# Mutating a minibinder against an HTH hxlR-type protein

The target is an HTH hxlR-type domain-containing protein from Bacteroidota.

Target sequence: MENQDLKSEKKFKEYFNLANSSRNFSCPVRDVVAHVSDKWSLLVVYALAGDGTLRFNELKSKIGDVSQRMLTVTVRKLEQDGLVKRTIYPEVPPRVEYQLTSLGMELLNKLVPLIDWAQENSNLIISSRKKAAK

Starting binder sequence: GKYKRMIKEMETLLNQVPEGNEKKKKLKQYVEAAKIARRDLIGDDDDEDEDELEALLDDEAKAVFMMYYNQFMQLYEEYKASQ

In silico complex, binder last:
């Protein structure tokens, strides 16, 4: 077995805090992962990577299926976490633009292998799901 | 929500100004600026959850909206005083 399996096991133990019988399972790593791993956060990060800078309705249109409410909550969350930057140009009329921060770009780079894996395996996974639903 | 109602107030007041008045073009510009500010910060769908979405606006976003509203109201009061 490869040394990588031992590293992965140690990393997962740290993530779930398995060596600690604490009643408080608050873990900063778990909190951060949960914040960025939802469907809409991933789609926002990916959409901003493609076009660099987008206004709210451009971002909504590019993602497609997102409601105004969900996009607003998602963008505000990503902004609060320092992954997305909002710039307001208070001219008449104003321009409000969103883009990835440096940290958001680093997150994107970690997401690319996941998206590649999904693209490579989507037919297999969807076929398996349809077979199980019957 | 609060900010959508403020925009409707601005539109109502704007409609009271005659088309020939010299201030009407600028008043229209402030109404449009307030609309675009709101649209770019939380979108422009007429969703029942507008109060919740407007509650997510931070102080910077609110200040930008209030700047256009206050500029509109100041110019409108100047119009009223000239009548």
């Amino acid at each position: 077995m490869e040394n990588q399996d031992l590293k992965s096991e140690k990393k997962f133990k740290e993530y779930f805090n398995l060596a600690n019988s604490s009643r408080n399972f608050s873990c900063p790593v778990r909190d951060v992962v949960a914040h960025v791993s939802d469907k809409w956060s991933l789609l926002v990060v990916y959409a901003l990577a493609g076009d660099g800078t987008l206004r709210f309705n451009e971002l909504k249109s590019k993602i497609g299926d997102v409601s105004q409410r969900m996009l607003t909550v998602t963008v505000r969350k990503l902004e609060q976490d320092g992954l997305v930057k909002r710039t307001i140009y208070p001219e008449v009329p104003p321009r409000v633009e969103y883009q990835l921060t440096s940290l958001g770009m680093e997150l994107l780079n970690k997401l690319v292998p996941l998206i590649d894996w999904a693209q490579e395996n989507s037919n297999l996974i969807i076929s398996s799901r349809k077979k199980a639903a019957k | 929500g609060k900010y959508k109602r403020m925009i409707k107030e601005m539109e109502t007041l704007l409609n009271q100004v005659p088309e020939g008045n010299e201030k009407k073009k600028k008043l229209k510009q402030y109404v449009e600026a307030a609309k675009i500010a709101r649209r770019d910060l939380i979108g422009d769908d007429d969703d029942e959850d507008e109060d919740e979405l407007e509650a997510l606006l931070d102080d910077e976003a609110k200040a930008v909206f209030m700047m256009y509203y206050n500029q509109f109201m100041q110019l409108y009061e100047e119009y009223k005083a000239s009548q």

All structures and outcomes here are computational predictions, judged at the binding interface rather than measured.

## Acidic side chains and the target's arginines

Q: The starting binder serves as the parent sequence. How does a design with Tyr3→Leu + Asp40→Glu + Asp58→Ile + Tyr68→Phe compare?

A: It scores far below the parent sequence, with no reliable placement on the target. Binder Asp58 forms salt bridges with target Arg76 and Arg86, which isoleucine cannot make. Binder Tyr68 hydrogen-bonds to the backbone of target Pro90 and Glu91, and phenylalanine lacks its hydroxyl. Either loss could matter, but neither is tested alone.

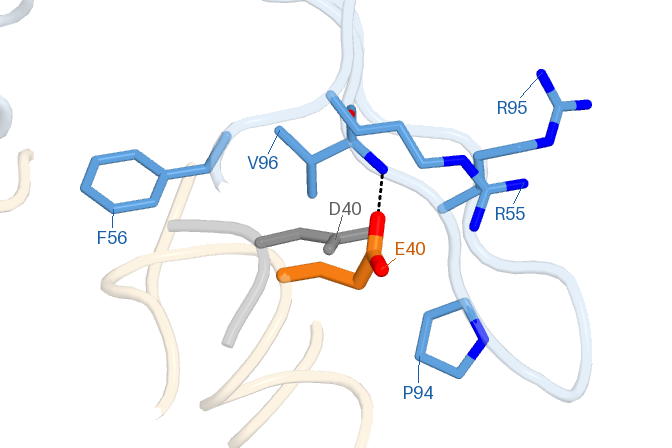
Asp40→Glu near target Arg55 and Val96, with the old side chain gray, the new one orange and target residues blue. Only one of the repeated predictions is pictured each time, with dashes for its possible hydrogen bonds; only those that persist from model to model count as bonds in the text.

Q: What follows from Arg39→Glu + Glu52→Leu + Asp58→Asn + Ala61→Leu?

A: A large predicted loss, and an uncertain pose. Reversing the charge of binder Arg39 might ease repulsion from target Arg55. However, the design also removes the binder charges that pair with target Arg69, Arg76 and Arg86, which plausibly costs more.

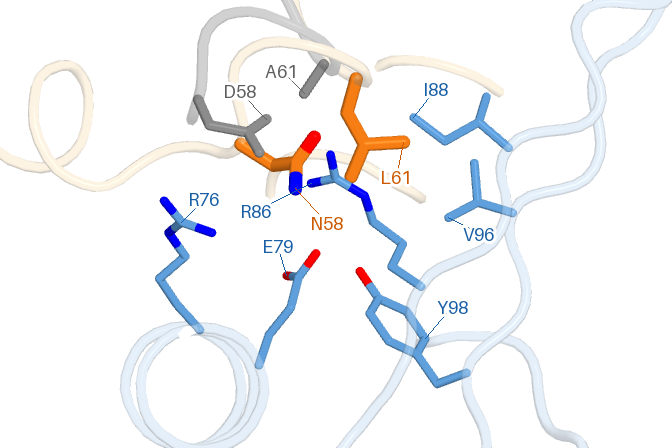
Asp58→Asn + Ala61→Leu, overlaid on the parent's pose, near target Arg76, Arg86 and Ile88.

Q: How does Ile36→Glu + Asp40→Glu fare?

A: It is predicted to be neutral, so the parent sequence stays. Binder Glu36 lies against target Pro93 and Pro94, as isoleucine does, and adds a salt bridge to target Arg55. Binder Glu40 keeps the aspartate's bridge to that arginine and its hydrogen bond to the backbone of target Val96. Glutamate seems able to fill both roles, with no net benefit.

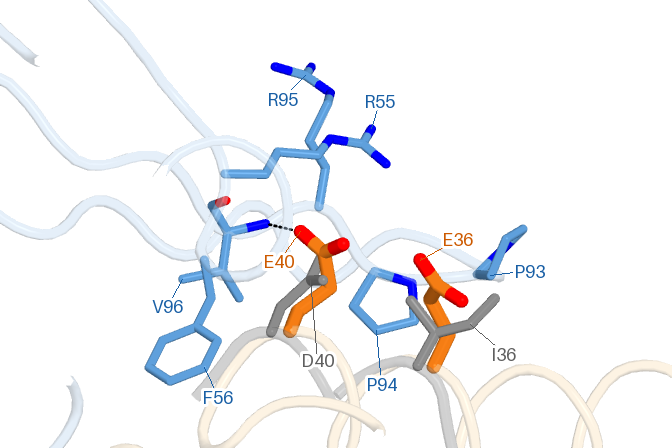
Ile36→Glu + Asp40→Glu beside target Arg55, Pro93, Pro94 and Val96.

## The target's proline-rich loop

Q: Does Ile36→Leu + Asp45→Glu change the prediction?

A: Yes, it is expected to hurt greatly, and the complex is no longer modelled with confidence. Leucine branches differently from binder Ile36, which rests on target Pro93 and Pro94. Glutamate is longer than binder Asp45, which pairs with target Lys60 and contacts target Gln68. Both mutations preserve chemical character, suggesting that shape matters at one or both sites.

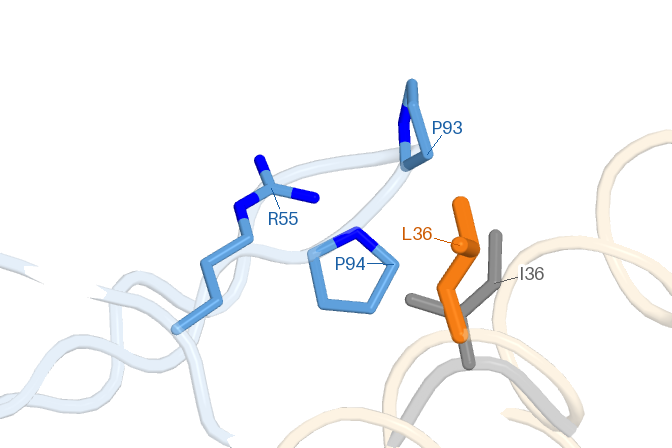
Ile36→Leu beside target Arg55, Pro93 and Pro94.

Q: What is expected of Ala33→Asn + Ala37→Gln + Ile42→Leu + Tyr68→Glu?

A: The design is predicted to bind far worse and has no dependable pose. Binder Tyr68 lies against target Glu91, Val92 and Pro94, so glutamate there removes an aromatic surface and may repel Glu91. The two binder alanines only graze this largely nonpolar loop, and their polar replacements may suit it poorly.

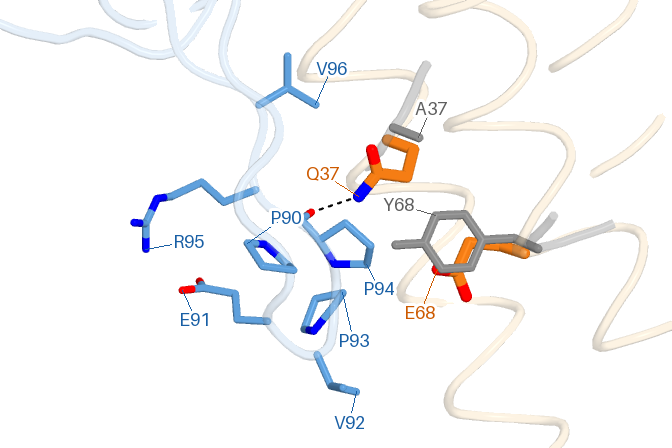
Tyr68→Glu + Ala37→Gln along target Pro90 through Val96.

## The target's strands and neighboring surfaces

Q: Where does Asp49→Ser + Glu60→Lys stand?

A: Far below the parent sequence, with its placement unresolved. Binder Asp49 has no steady target contact, whereas binder Glu60 forms a salt bridge with target Arg86. The charge reversal is the likelier cause, since it would put two positive groups together.

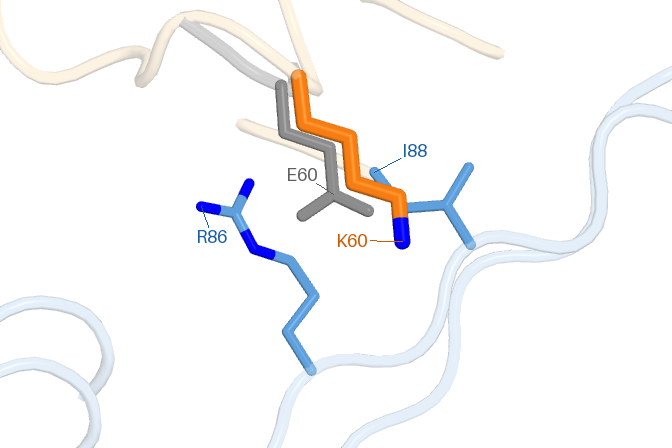
Glu60→Lys beside target Arg86 and Ile88.

Q: What does Leu41→Ile + Glu52→Ala + Leu56→Ser + Ala61→Leu do?

A: It is predicted to be strongly deleterious, leaving no trustworthy pose. Serine offers little of the nonpolar surface that binder Leu56 sets against target Thr72 and Val73, and alanine cannot replace binder Glu52 in pairing with target Arg69. The other mutations may also disturb the fit near target Arg86.

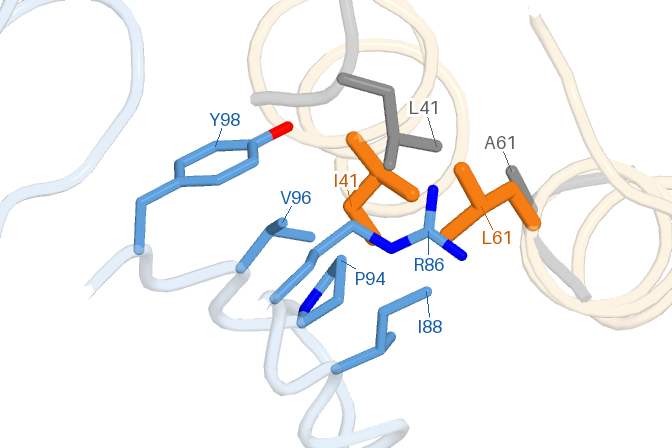
Leu41→Ile + Ala61→Leu, overlaid on the parent's pose, near target Arg86, Ile88 and Val96.

Q: How does Ala33→Gln + Ile36→Gln score?

A: Far below the parent sequence, and its position on the target is uncertain. Both mutations put polar groups near target Pro93 and Pro94. Since glutamate is tolerated at binder position 36 in an earlier design, polarity there is an incomplete explanation. Crowding at position 33 is another possibility.

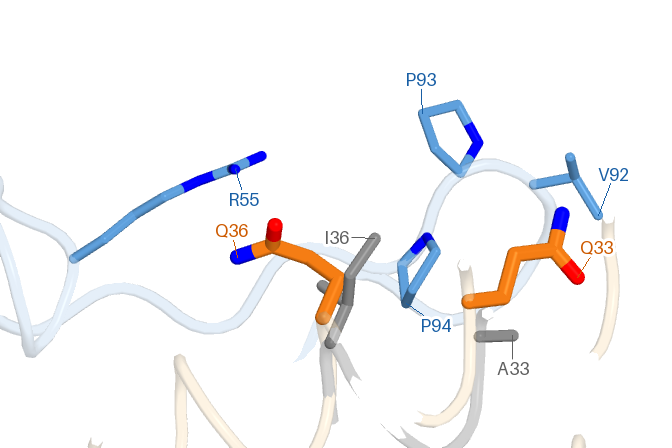
Ala33→Gln + Ile36→Gln near target Val92, Pro93 and Pro94.

Q: What is the effect of Asp58→Ala + Glu60→Asp?

A: A large predicted loss, with no convincing model of the complex. Alanine gives up the salt bridges to target Arg76 and Arg86. Aspartate keeps the charge at binder position 60 but has less reach, so target Arg86 may lose both partners.

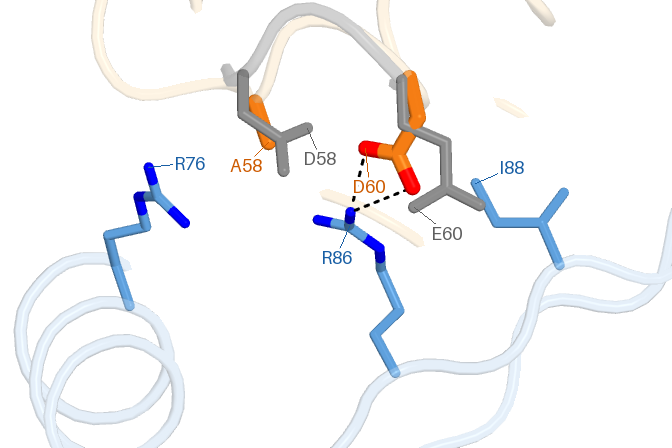
Asp58→Ala + Glu60→Asp beside target Arg76, Arg86 and Ile88.

Q: Does Ile42→Val + Asp47→Tyr + Glu52→Gln + Leu53→Ala help or hurt?

A: It is expected to hurt severely, and no reliable pose emerges. Binder Leu53 nestles against target Gln68, Arg69 and Thr72, while binder Glu52 pairs with that arginine. Shrinking one and neutralizing the other probably undermines contact with this target helix.

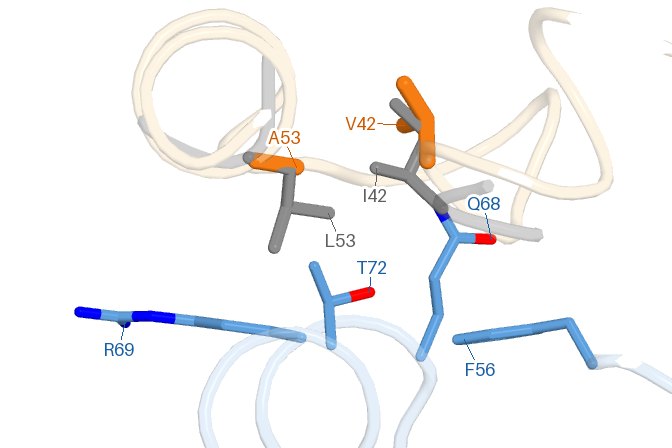
Leu53→Ala + Ile42→Val, overlaid on the parent's pose, near target Gln68, Arg69 and Thr72.

## The binder's helices and acidic loop

Q: How does Ala37→Leu + Phe65→Tyr compare?

A: It scores above the parent sequence and takes its place, so both mutations carry forward. Binder Leu37 rests against target Pro94, which alanine only brushes. Binder Tyr30 also gains contact with target Val92, and binder Val64 with target Pro90. Fuller nonpolar packing around the proline-rich loop is a plausible reason. Binder position 65 has no steady target contact before or after, though it could contribute indirectly.

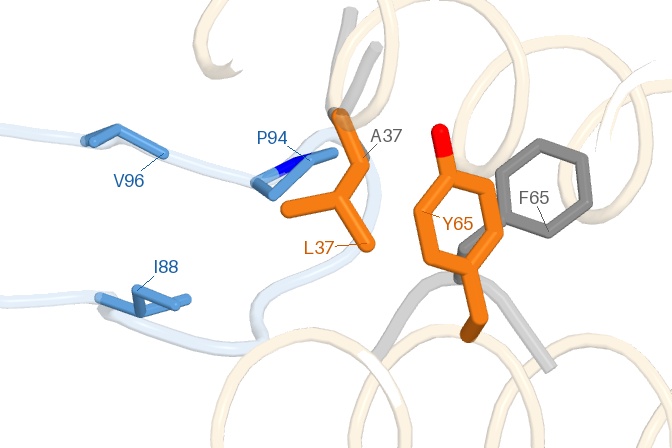
Ala37→Leu + Phe65→Tyr with target Ile88, Pro94 and Val96.

Q: On this new parent sequence, what does Asp45→Glu + Glu48→Gly + Leu56→Ala + Asp58→Asn do?

A: The design is predicted to bind worse. Binder Asn58 makes a hydrogen bond to target Arg86 in place of the salt bridges to Arg76 and Arg86, and binder Glu60 loses its bridge too. Binder Ala56 touches target Arg76 instead of Thr72 and Val73. Target Gln68 loses its backbone hydrogen bond from binder position 45 and its contact with position 48. The cost may be spread over these sites.

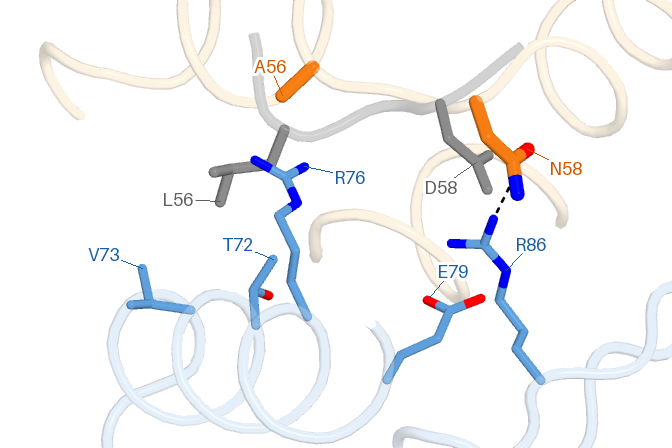
Asp58→Asn + Leu56→Ala near target Thr72, Val73, Arg76 and Arg86.

Q: What about Arg5→Lys + Leu27→Ile?

A: The pair is predicted to be neutral and is not kept. Neither binder position steadily touches the target before or after, and both retain their chemical character, which is consistent with the outcome.

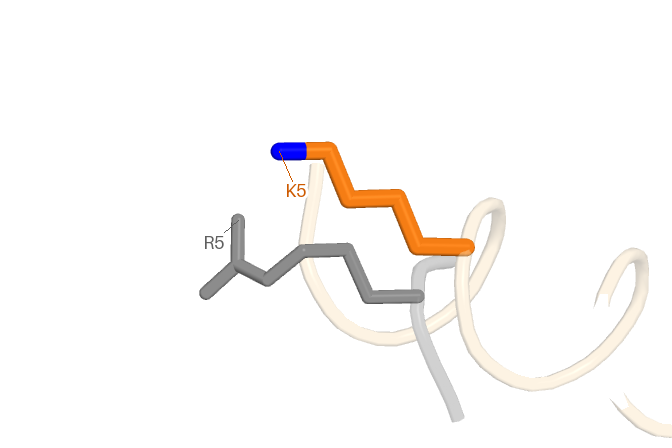
Arg5→Lys, with no target residue close enough to draw.

Q: What comes of Gln29→Ile + Ile42→Thr + Asp44→Glu + Glu60→His?

A: A predicted loss. Binder His60 still touches target Ile88 but lacks the salt bridge to target Arg86. Binder Thr42 keeps its backbone hydrogen bond to target Gln68 but loses contact with target Thr72. Another backbone bond to Gln68 shifts from binder Asp45 to Glu44. New packing between binder Ile29 and target Val92 apparently does not compensate.

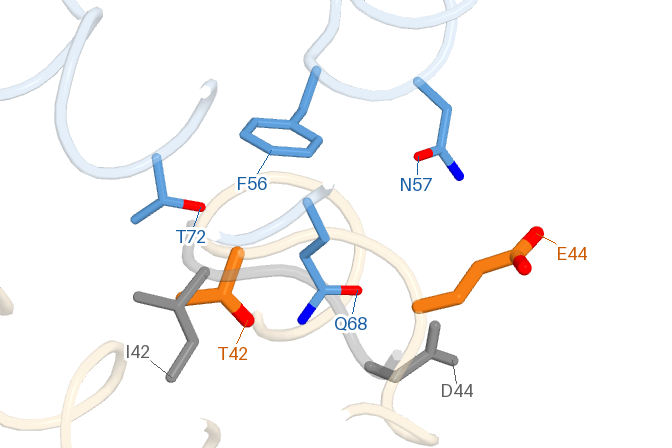
Ile42→Thr + Asp44→Glu near target Asn57, Gln68 and Thr72.

Q: How does Gly1→Ser + Leu27→Ile + Glu50→Ala + Asp51→Glu fare?

A: It is predicted to be beneficial and becomes the parent sequence. None of these binder positions has a steady target contact in either design, so contacts do not explain the gain. Alanine at 50 and glutamate at 51 generally favor a helix more than the residues they replace, but that explanation is conjecture.

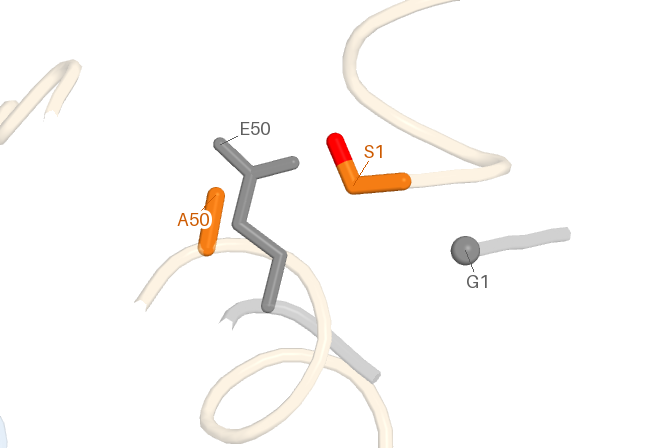
Gly1→Ser + Glu50→Ala, with no target residue near enough to show.

## Around target Arg86 and Pro94

Q: With those mutations in place, what does Asp44→Ser + Asp58→Trp do?

A: It scores far below the parent sequence. Binder Trp58 lies against target Arg86 and Ile88 but forfeits the salt bridges to Arg76 and Arg86. Binder Asp40 also loses its bridge to target Arg55 and its packing with Val96, while binder position 44 remains marginal. New bonds from binder Arg39 to target Gln68 and binder Asp49 to target Arg69 do not rescue the design. Bulk seems a poor substitute for charge at position 58.

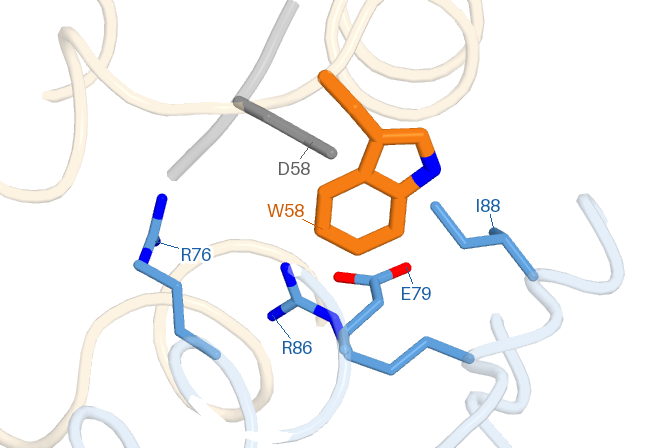
Asp58→Trp among target Arg76, Glu79, Arg86 and Ile88.

Q: What is predicted for Leu37→Tyr + Glu60→Leu?

A: A large loss, with no credible pose, so the parent sequence stays. Leucine at binder position 60 cannot pair with target Arg86, and tyrosine may be too large for the space binder Leu37 fills beside target Pro94. Either mutation could be responsible.

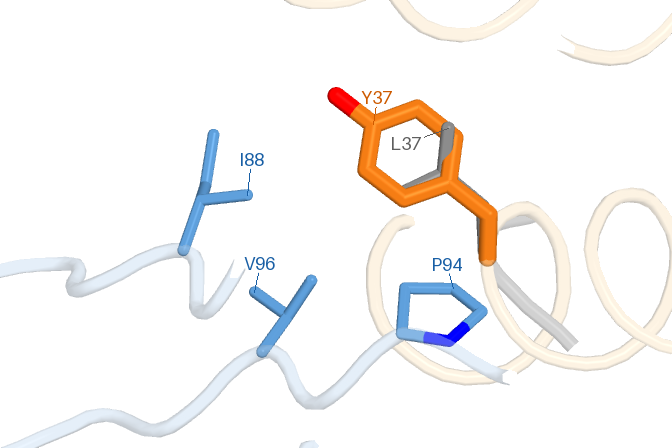
Leu37→Tyr near target Ile88, Pro94 and Val96.

## The whole interface

The best design carries Gly1→Ser + Leu27→Ile + Ala37→Leu + Glu50→Ala + Asp51→Glu + Phe65→Tyr. It is predicted to bind far better than the starting binder, and its interface is modelled with confidence.

Final sequence: SKYKRMIKEMETLLNQVPEGNEKKKKIKQYVEAAKILRRDLIGDDDDEDAEELEALLDDEAKAVYMMYYNQFMQLYEEYKASQ

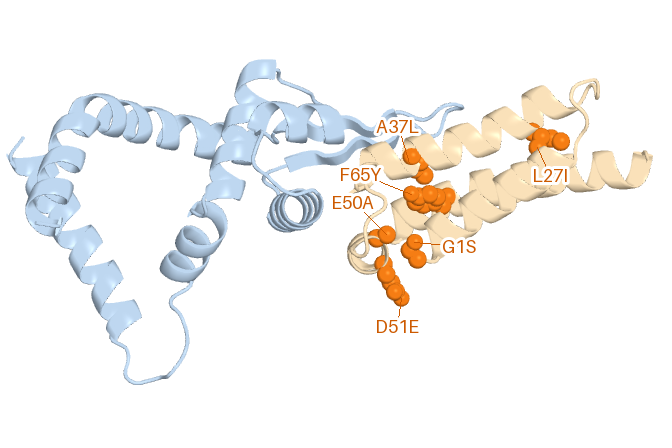
The final complex, with the target pale blue, the binder pale orange and side chains that differ from the start as orange spheres.

The predictions favor acidic side chains facing the target's arginines: binder Asp40 with target Arg55, Glu52 with target Arg69, Asp58 with target Arg76 and Arg86, and Glu60 with target Arg86. Every design that alters binder Asp58 or Glu60 scores lower, although each includes other mutations. Glutamates at binder positions 36 and 40 are tolerated together.

They also favor nonpolar and aromatic side chains around the target loop from Pro90 to Pro94, supplied by binder Tyr30, Ile36, Leu37, Val64, Met67 and Tyr68, the last also hydrogen-bonding to the loop's backbone. Aliphatic binder residues Ile42, Leu53 and Leu56 cover the target helix around Thr72, Leu41 meets target Val96, and the binder backbone at 42 and 45 bonds to target Gln68.

The predictions argue against removing or reversing the paired charges, shrinking binder Leu53 or Leu56, replacing Tyr68 or enlarging Ala33, though all of that evidence comes from combined mutations. Even conservative swaps at the interface can carry a large predicted cost. The favored designs keep the arginine pairings and add modest packing beside the target's prolines.